Fitting a helical minibinder to a dienelactone hydrolase domain-containing protein

A surface crowded with charges of both signs is awkward to bind. Charged groups give up favorable contact with water when they are covered, so a binder must offer them partners while also fitting the nonpolar patches between them. This site on a dienelactone hydrolase domain-containing protein posed that problem across helices, strand edges and loops.

The target sequence was: MIEEISDIKTTDGDMETFLCRPDRGGPFPAVFLLMDAPGIREELRDMARRLATSGYFVILPNLYYRAGRDAIFGPDVLEEGSSEWTRMRAIRTKMTIPPVMNDFADMLKFIDGHQKVKPGFVGCHGYCMSGPYALAAAARYPDRVAAAASFYGTWLVSDAEESPHLNFDKMRGELYIACAEHDDLAPMPMVAELKTAFDQSGVRGEIEMYLEVHHGFAFPSRWCFEKQAAERHWERLLSLYRRQLG

The starting design, a 72-residue minibinder, was: MTKKERKEYNMRQMFKVNDIANALFFVYAEFKKKAEDDKTSDEDKELLERLAEKLKPIILTLTEIKDELENA

The two are predicted to dock like this:
């Protein structure tokens, strides 16, 4: 396993990025693992390692890089009212789709020069706050993103021009959208509206409802971790990437 | 059929089964929501929760069929 920390140059600075790939073979298709609200941590790097063992060049960027390299949070980051929660929220609430899409363009430029990356199509997936970023990338870069997945994504339906539900017709890749039954941050009215827009667009893929799970079910460190659902998300994600990237 | 043709046929059927599973899930979710409403009588709450419990195994069975289609 080859792992490294690299900076990807953007117009807004240096985006600290974890890169992970097999140590033999290649070149490998690139996949972008987009972080959830708690930000970069070992749990996300373990997920990147799991993807890399399946034959992918994995890019895990710190999407909070504009706030500095110390935008790394302690274990109480999801405890409402804690100092870490407050610090994370101050950064997260400023996050919108357009600057993340600009960062995505710089990531594509970075991998296009990398000898271990297979030229052509990429995949991307996100969790929670980054679900809409993965889908938006499929709309913004339809000739580059062949596979995009969202797991309990928030704000998949919003008033923003870039909202995923308004842009399915621009996506040429295959989508996998997983929604948790119990999710105050991605509630059923939003999921229903998303489903209507998805069906009307003709975009290839599926929306799948996960029964008896909560927002965050894929992460072992969360109270809501559900092992069978987490393993299903891996099976569905890797199946999508295999179909579209090899 | 070739292996490629079988795969594409199975995937089209899997997407259709997925749509049925989603429709049932929204019925299930509506029953759960109504059962949680403060205005719902205890009798209606018990009925709706019982019906939602009957829908779960159906949705799970459809998920199994989806998986068999995708992996065949």
């Amino acid at each position: 396993m080859i792992e490294e920390i690299s900076d990807i140059k953007t117009t807004d600075g240096d985006m600290e990025t974890f890169l992970c790939r097999p140590d033999r073979g290649g070149p490998f298709p690139a996949v972008f693992l987009l972080m959830d609200a708690p930000g970069i941590r070992e749990e996300l790097r373990d997920m990147a390692r799991r993807l890399a063992t399946s034959g992918y060049f994995v890019i895990l960027p710190n999407l909070y890089y504009r706030a500095g390299r110390d935008a790394i949070f302690g274990p109480d980051v999801l405890e409402e009212g804690s100092s870490e929660w407050t610090r994370m929220r101050a950064i997260r609430t400023k996050m919108t789709i357009p600057p993340v899409m600009n960062d995505f363009a710089d990531m594509l430029k970075f991998i296009d020069g990398h000898q271990k990356v297979k030229p052509g199509f990429v995949g991307c997936h996100g969790y929670c706050m980054s679900g809409p970023y993965a889908l938006a990338a499929a709309a913004r870069y339809p000739d580059r993103v062949a596979a995009a997945a969202s797991f309990y994504g928030t704000w998949l339906v919003s008033d923003a021009e870039e909202s995923p539900h308004l842009n399915f017709d621009k996506m040429r890749g295959e989508l996998y959208i997983a929604c948790a039954e119990h999710d105050d941050l991605a509630p059923m009215p939003m999921v229903a509206e998303l489903k209507t827009a998805f069906d009307q667009s003709g975009v290839r893929g599926e929306i799948e409802m996960y029964l008896e799970v909560h927002h965050g079910f894929a992460f072992p460190s969360r109270w809501c971790f559900e092992k069978q659902a987490a393993e299903r998300h891996w099976e569905r994600l890797l199946s999508l990437y295999r179909r579209q990237l090899g | 059929m070739t292996k490629k043709e079988r795969k594409e046929y199975n995937m089209r059927q899997m997407f259709k089964v997925n749509d049925i599973a989603n429709a049932l899930f929204f019925v299930y979710a509506e029953f759960k929501k109504k059962a949680e409403d403060d205005k719902t009588s205890d009798e209606d709450k018990e009925l709706l929760e019982r019906l939602a419990e009957k829908l779960k195994p159906i949705i799970l069975t459809l998920t199994e069929i989806k998986d068999e289609l995708e992996n065949a």

All structures and binding outcomes here were computed, and none was measured. The binder met the target with its first and second helices, and each trial made one swap in the best design so far.

The first trial, K32E in the binder's first helix, was predicted to bind far worse. K32 had made no steady contact with the target, yet the glutamate variant could not be placed with confidence. Reversing a charge near the target's acidic E181 may have introduced repulsion, though no contact established this. The lysine stayed.

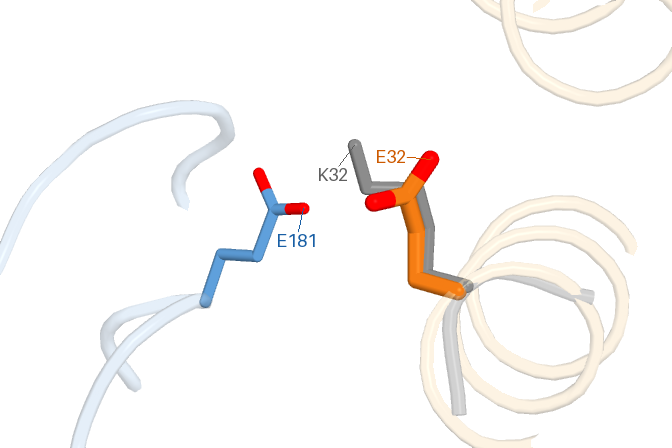
K32E laid onto the earlier design's pose near target E181, with the old side chain gray, the new one orange and target residues blue. Here and below, any dashes link polar atoms that lie close in one sampled model; a bond that most other predictions lack is treated as absent in the text.

With M11L, also in the first helix, the design was predicted to bind better. Methionine and leucine both rested against the target's R243, so the contacts did not explain the gain. Leucine is less flexible and may have lost less freedom on settling against the arginine. The swap was carried forward.

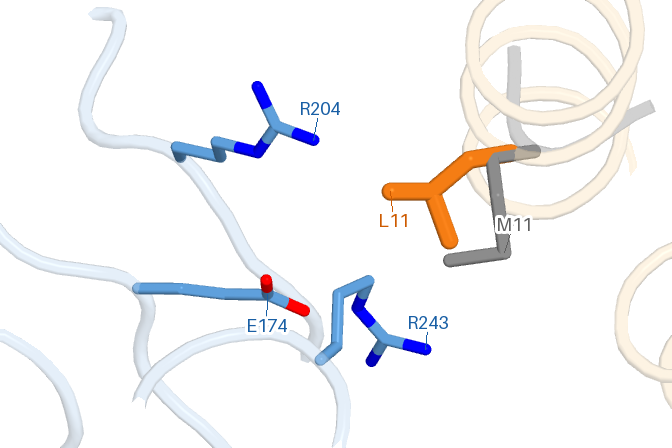
M11L with target E174, R204 and R243.

Next came E36K, which was predicted to bind better. Neither side chain at this first-helix position touched the target steadily, but elsewhere a salt bridge appeared between binder E8 and target R204. The benefit was presumably indirect, perhaps through overall charge or a small shift in pose. K36 joined L11 in the best design so far.

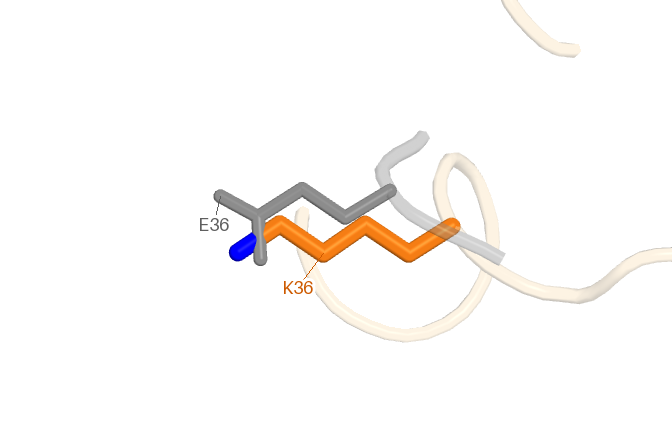
E36K, with no target residue close enough to be drawn.

A29E left predicted binding about the same. The binder's alanine had only grazed target M188, whereas glutamate lay more fully against it. Any gain in packing may have been offset by bringing a charge beside a nonpolar side chain. Alanine was retained.

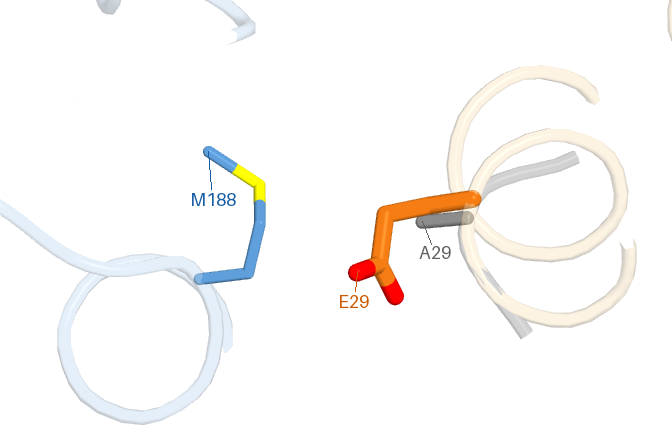
A29E with target M188.

In the binder's second helix, D67E was predicted to bind worse. Aspartate had formed a salt bridge with target R232. Glutamate kept that bridge and added packing on the arginine, but its longer reach brought it close to the target's negative E235, and the link from binder E8 to target R204 disappeared. The shorter acid, which probably served the arginine with less repulsion, remained in place.

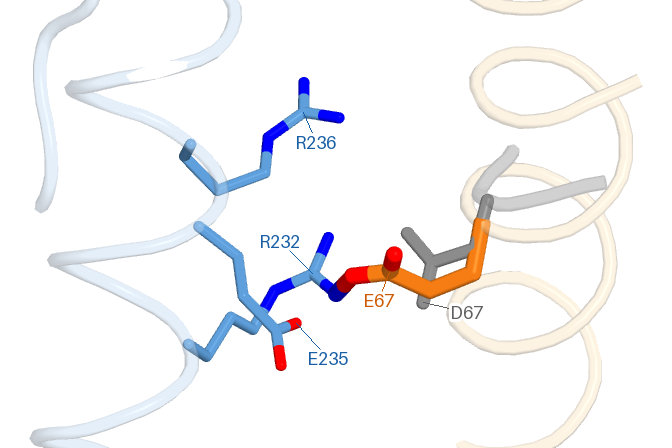
D67E with target R232, E235 and R236.

Returning to binder position 11, L11F gave a design predicted to bind worse. Phenylalanine touched target R204 as well as leucine's partner R243, but binder N18 stopped packing against target E206. The bulky ring may have nudged the helix out of its seat, so leucine stayed. Reaching more residues need not mean a better fit.

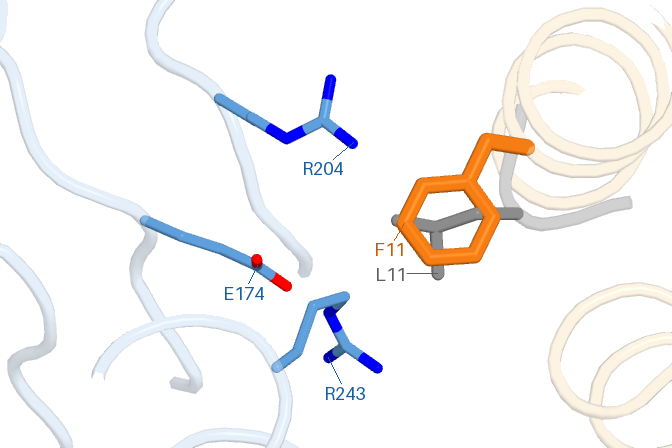
L11F with target E174, R204 and R243.

The variant carrying F25L was predicted to bind far worse. From the middle of the binder's first helix, F25 had nestled among target E181, M188, M209 and L211. With leucine, no reliable binding arrangement emerged. A smaller, branched side chain probably could not cover this largely nonpolar patch as the flat ring did, and the swap was dropped.

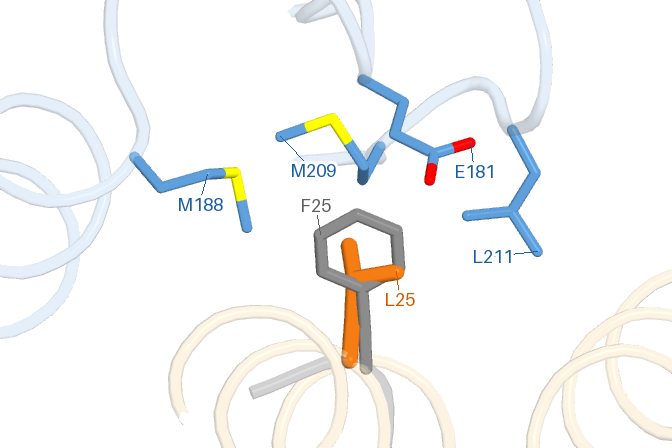
F25L with target E181, M188, M209 and L211.

E8Y, near the start of the binder's first helix, was predicted to bind worse and was set aside. Glutamate had paired with target R204, while tyrosine found no lasting partner. An aromatic ring can stack on arginine, but this one gave no sign of doing so.

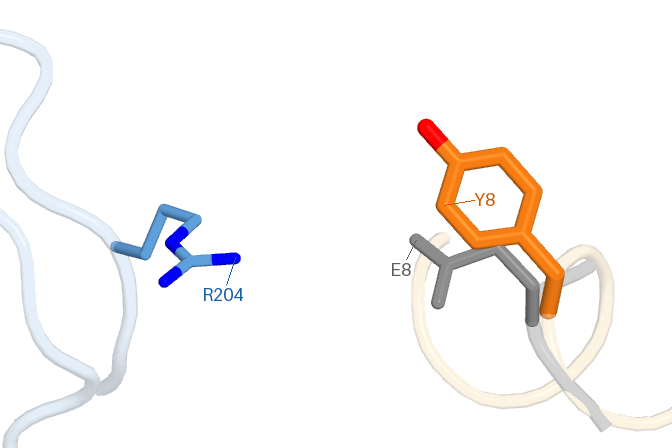
E8Y with target R204.

Removing a hydroxyl through Y28F produced a variant predicted to bind worse. In the first helix, the binder's tyrosine had packed against target E181 and L211 and hydrogen-bonded to E181. Phenylalanine preserved the packing but could not make that bond, and the bridge between binder E8 and target R204 also vanished. The hydroxyl seemed to help hold the helix in position, and tyrosine was kept.

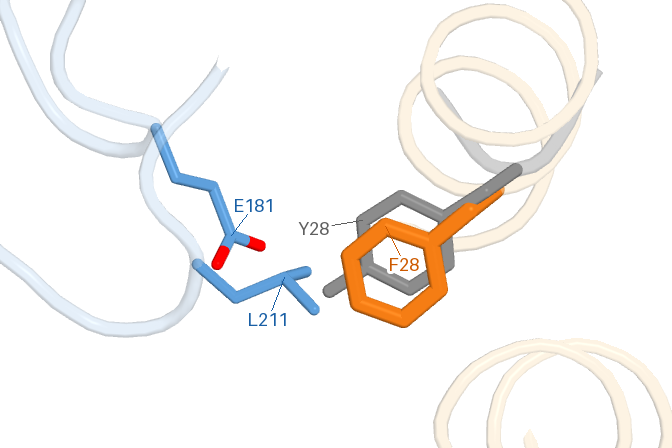
Y28F with target E181 and L211.

For E8D, predicted binding was essentially unchanged. The shorter acid lost the salt bridge to target R204, just as tyrosine had, so loss of that bridge alone could not account for the tyrosine result. Keeping a negative charge in the area, or avoiding a large ring, may have mattered more. The binder kept E8.

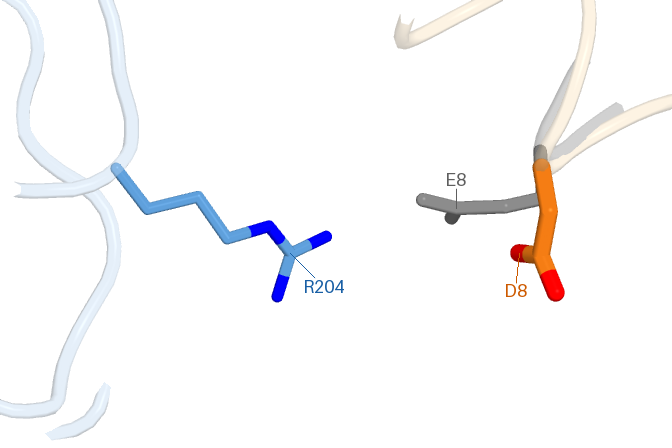
E8D with target R204.

F15Q was predicted to bind worse. The phenylalanine, in the binder's first helix, had lain across target strand residues R204, G205 and E206, whereas glutamine only brushed G205. Binder E8 and L11 also lost their contacts with target R204 and R243, respectively. Glycine has no side chain and leaves backbone exposed, which a flat ring probably covered better than a flexible polar group. F15 remained.

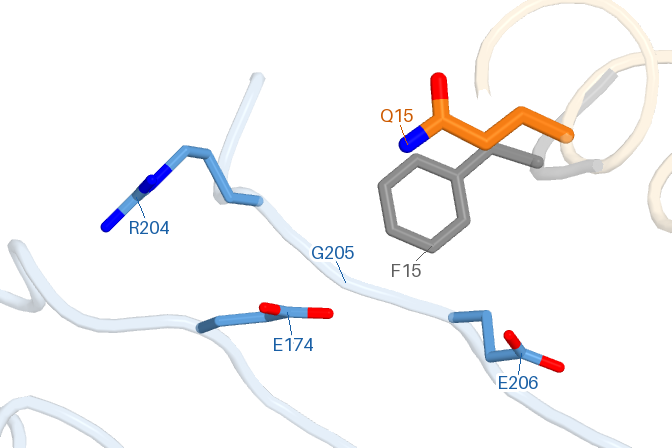
F15Q with target E174, R204, G205 and E206.

When N22D was tried in the first helix, the design was predicted to bind better. Asparagine had packed on target K195 and hydrogen-bonded to the backbone of target I207. Aspartate gave up that bond but kept the packing and formed a salt bridge with K195, while binder F15 gained contact with target E174. Charge pairing with almost no change in size apparently outweighed the lost bond. This became the best design so far.

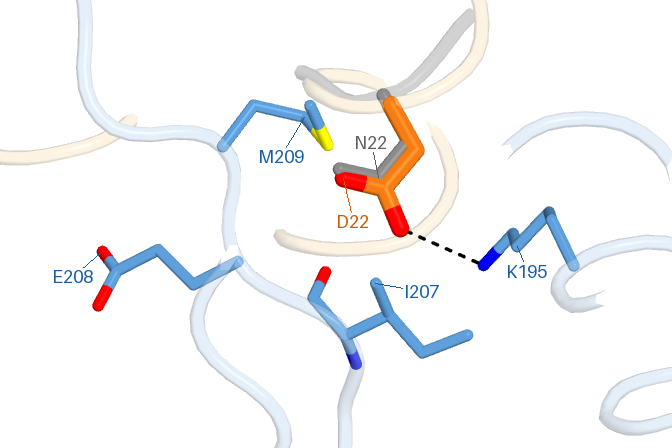
N22D with target K195, I207, E208 and M209.

On that background, F15L was predicted to bind far worse and was discarded. The binder's ring had spanned target E174, R204, G205 and E206, but leucine made only glancing contact with G205 and E206. Taken with the glutamine result, this suggested that the position needed a broad, flat side chain, and that being nonpolar was not enough.

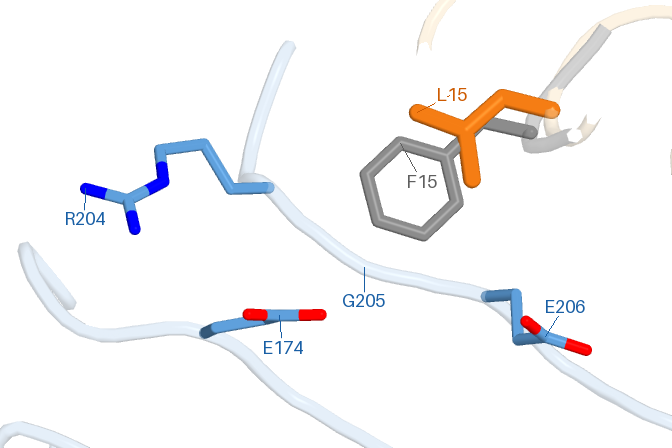
F15L with target E174, R204, G205 and E206.

Y28F was then repeated with binder D22 present, and was predicted to bind far worse. Tyrosine had still been hydrogen-bonding to target E181 and packing against it and L211, while the variant yielded no dependable pose. The contacts did not show why the penalty was larger this time, but both trials supported keeping the hydroxyl.

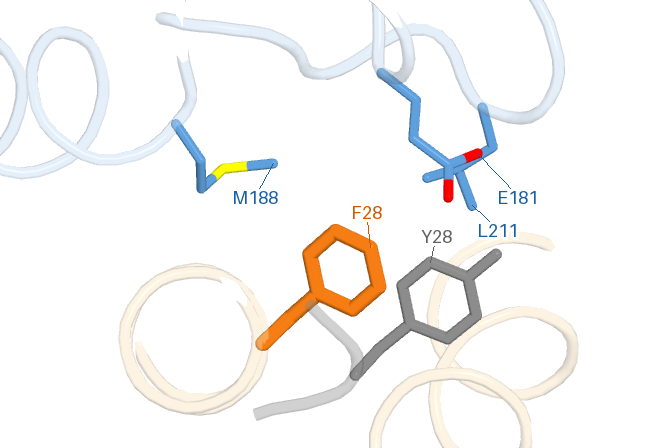
Y28F with target E181, M188 and L211.

L60F, in the binder's second helix, made little difference to predicted binding. Leucine and phenylalanine both leaned on target L211, and the larger ring found no new partner. The position appeared to tolerate either nonpolar shape, and leucine was left in place.

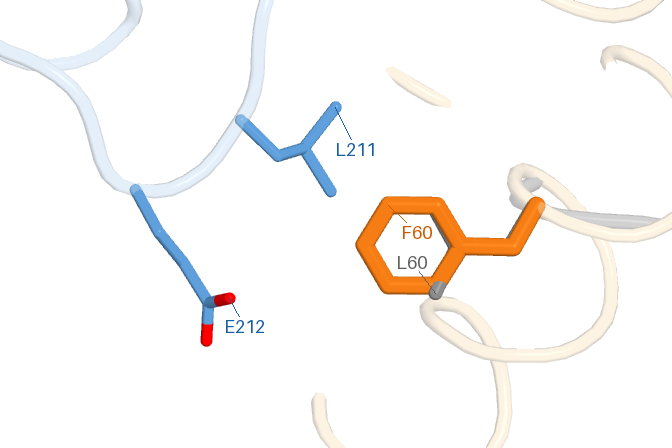
L60F with target L211 and E212.

The best design overall combined M11L, E36K and N22D, and was predicted to bind far better than the start, with a confidently modelled interface.

Its sequence was: MTKKERKEYNLRQMFKVNDIADALFFVYAEFKKKAKDDKTSDEDKELLERLAEKLKPIILTLTEIKDELENA

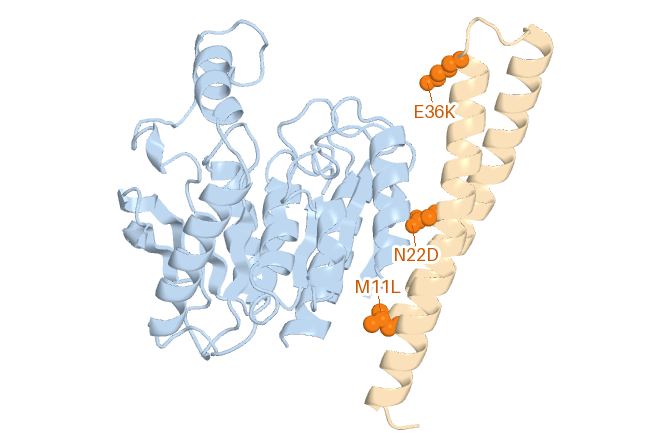
The final complex, with the target pale blue, the binder pale orange and side chains that differ from the start as orange spheres.

For this target, the predictions favored an aromatic face on the binder's first helix: F15 across the strand around target G205, F25 on the patch formed by target M188, M209 and L211, and Y28 with its hydroxyl on target E181. Around these, they favored leucine at binder position 11 against target R243, and short acids at binder positions 22 and 67 facing target K195 and R232. The second helix also paired K56 with target E212, K66 with target E206 and E208, and E70 with target R236 and R243, although no swap tested those pairs.

Lysine was preferred to glutamate at binder positions 32 and 36 despite making no steady contact, while positions 29 and 60 tolerated the swaps tried. The predictions argued against replacing the rings at binder positions 15 and 25 with smaller side chains, removing the Y28 hydroxyl, adding rings at positions 8 or 11, and lengthening the acid at position 67 toward a like charge.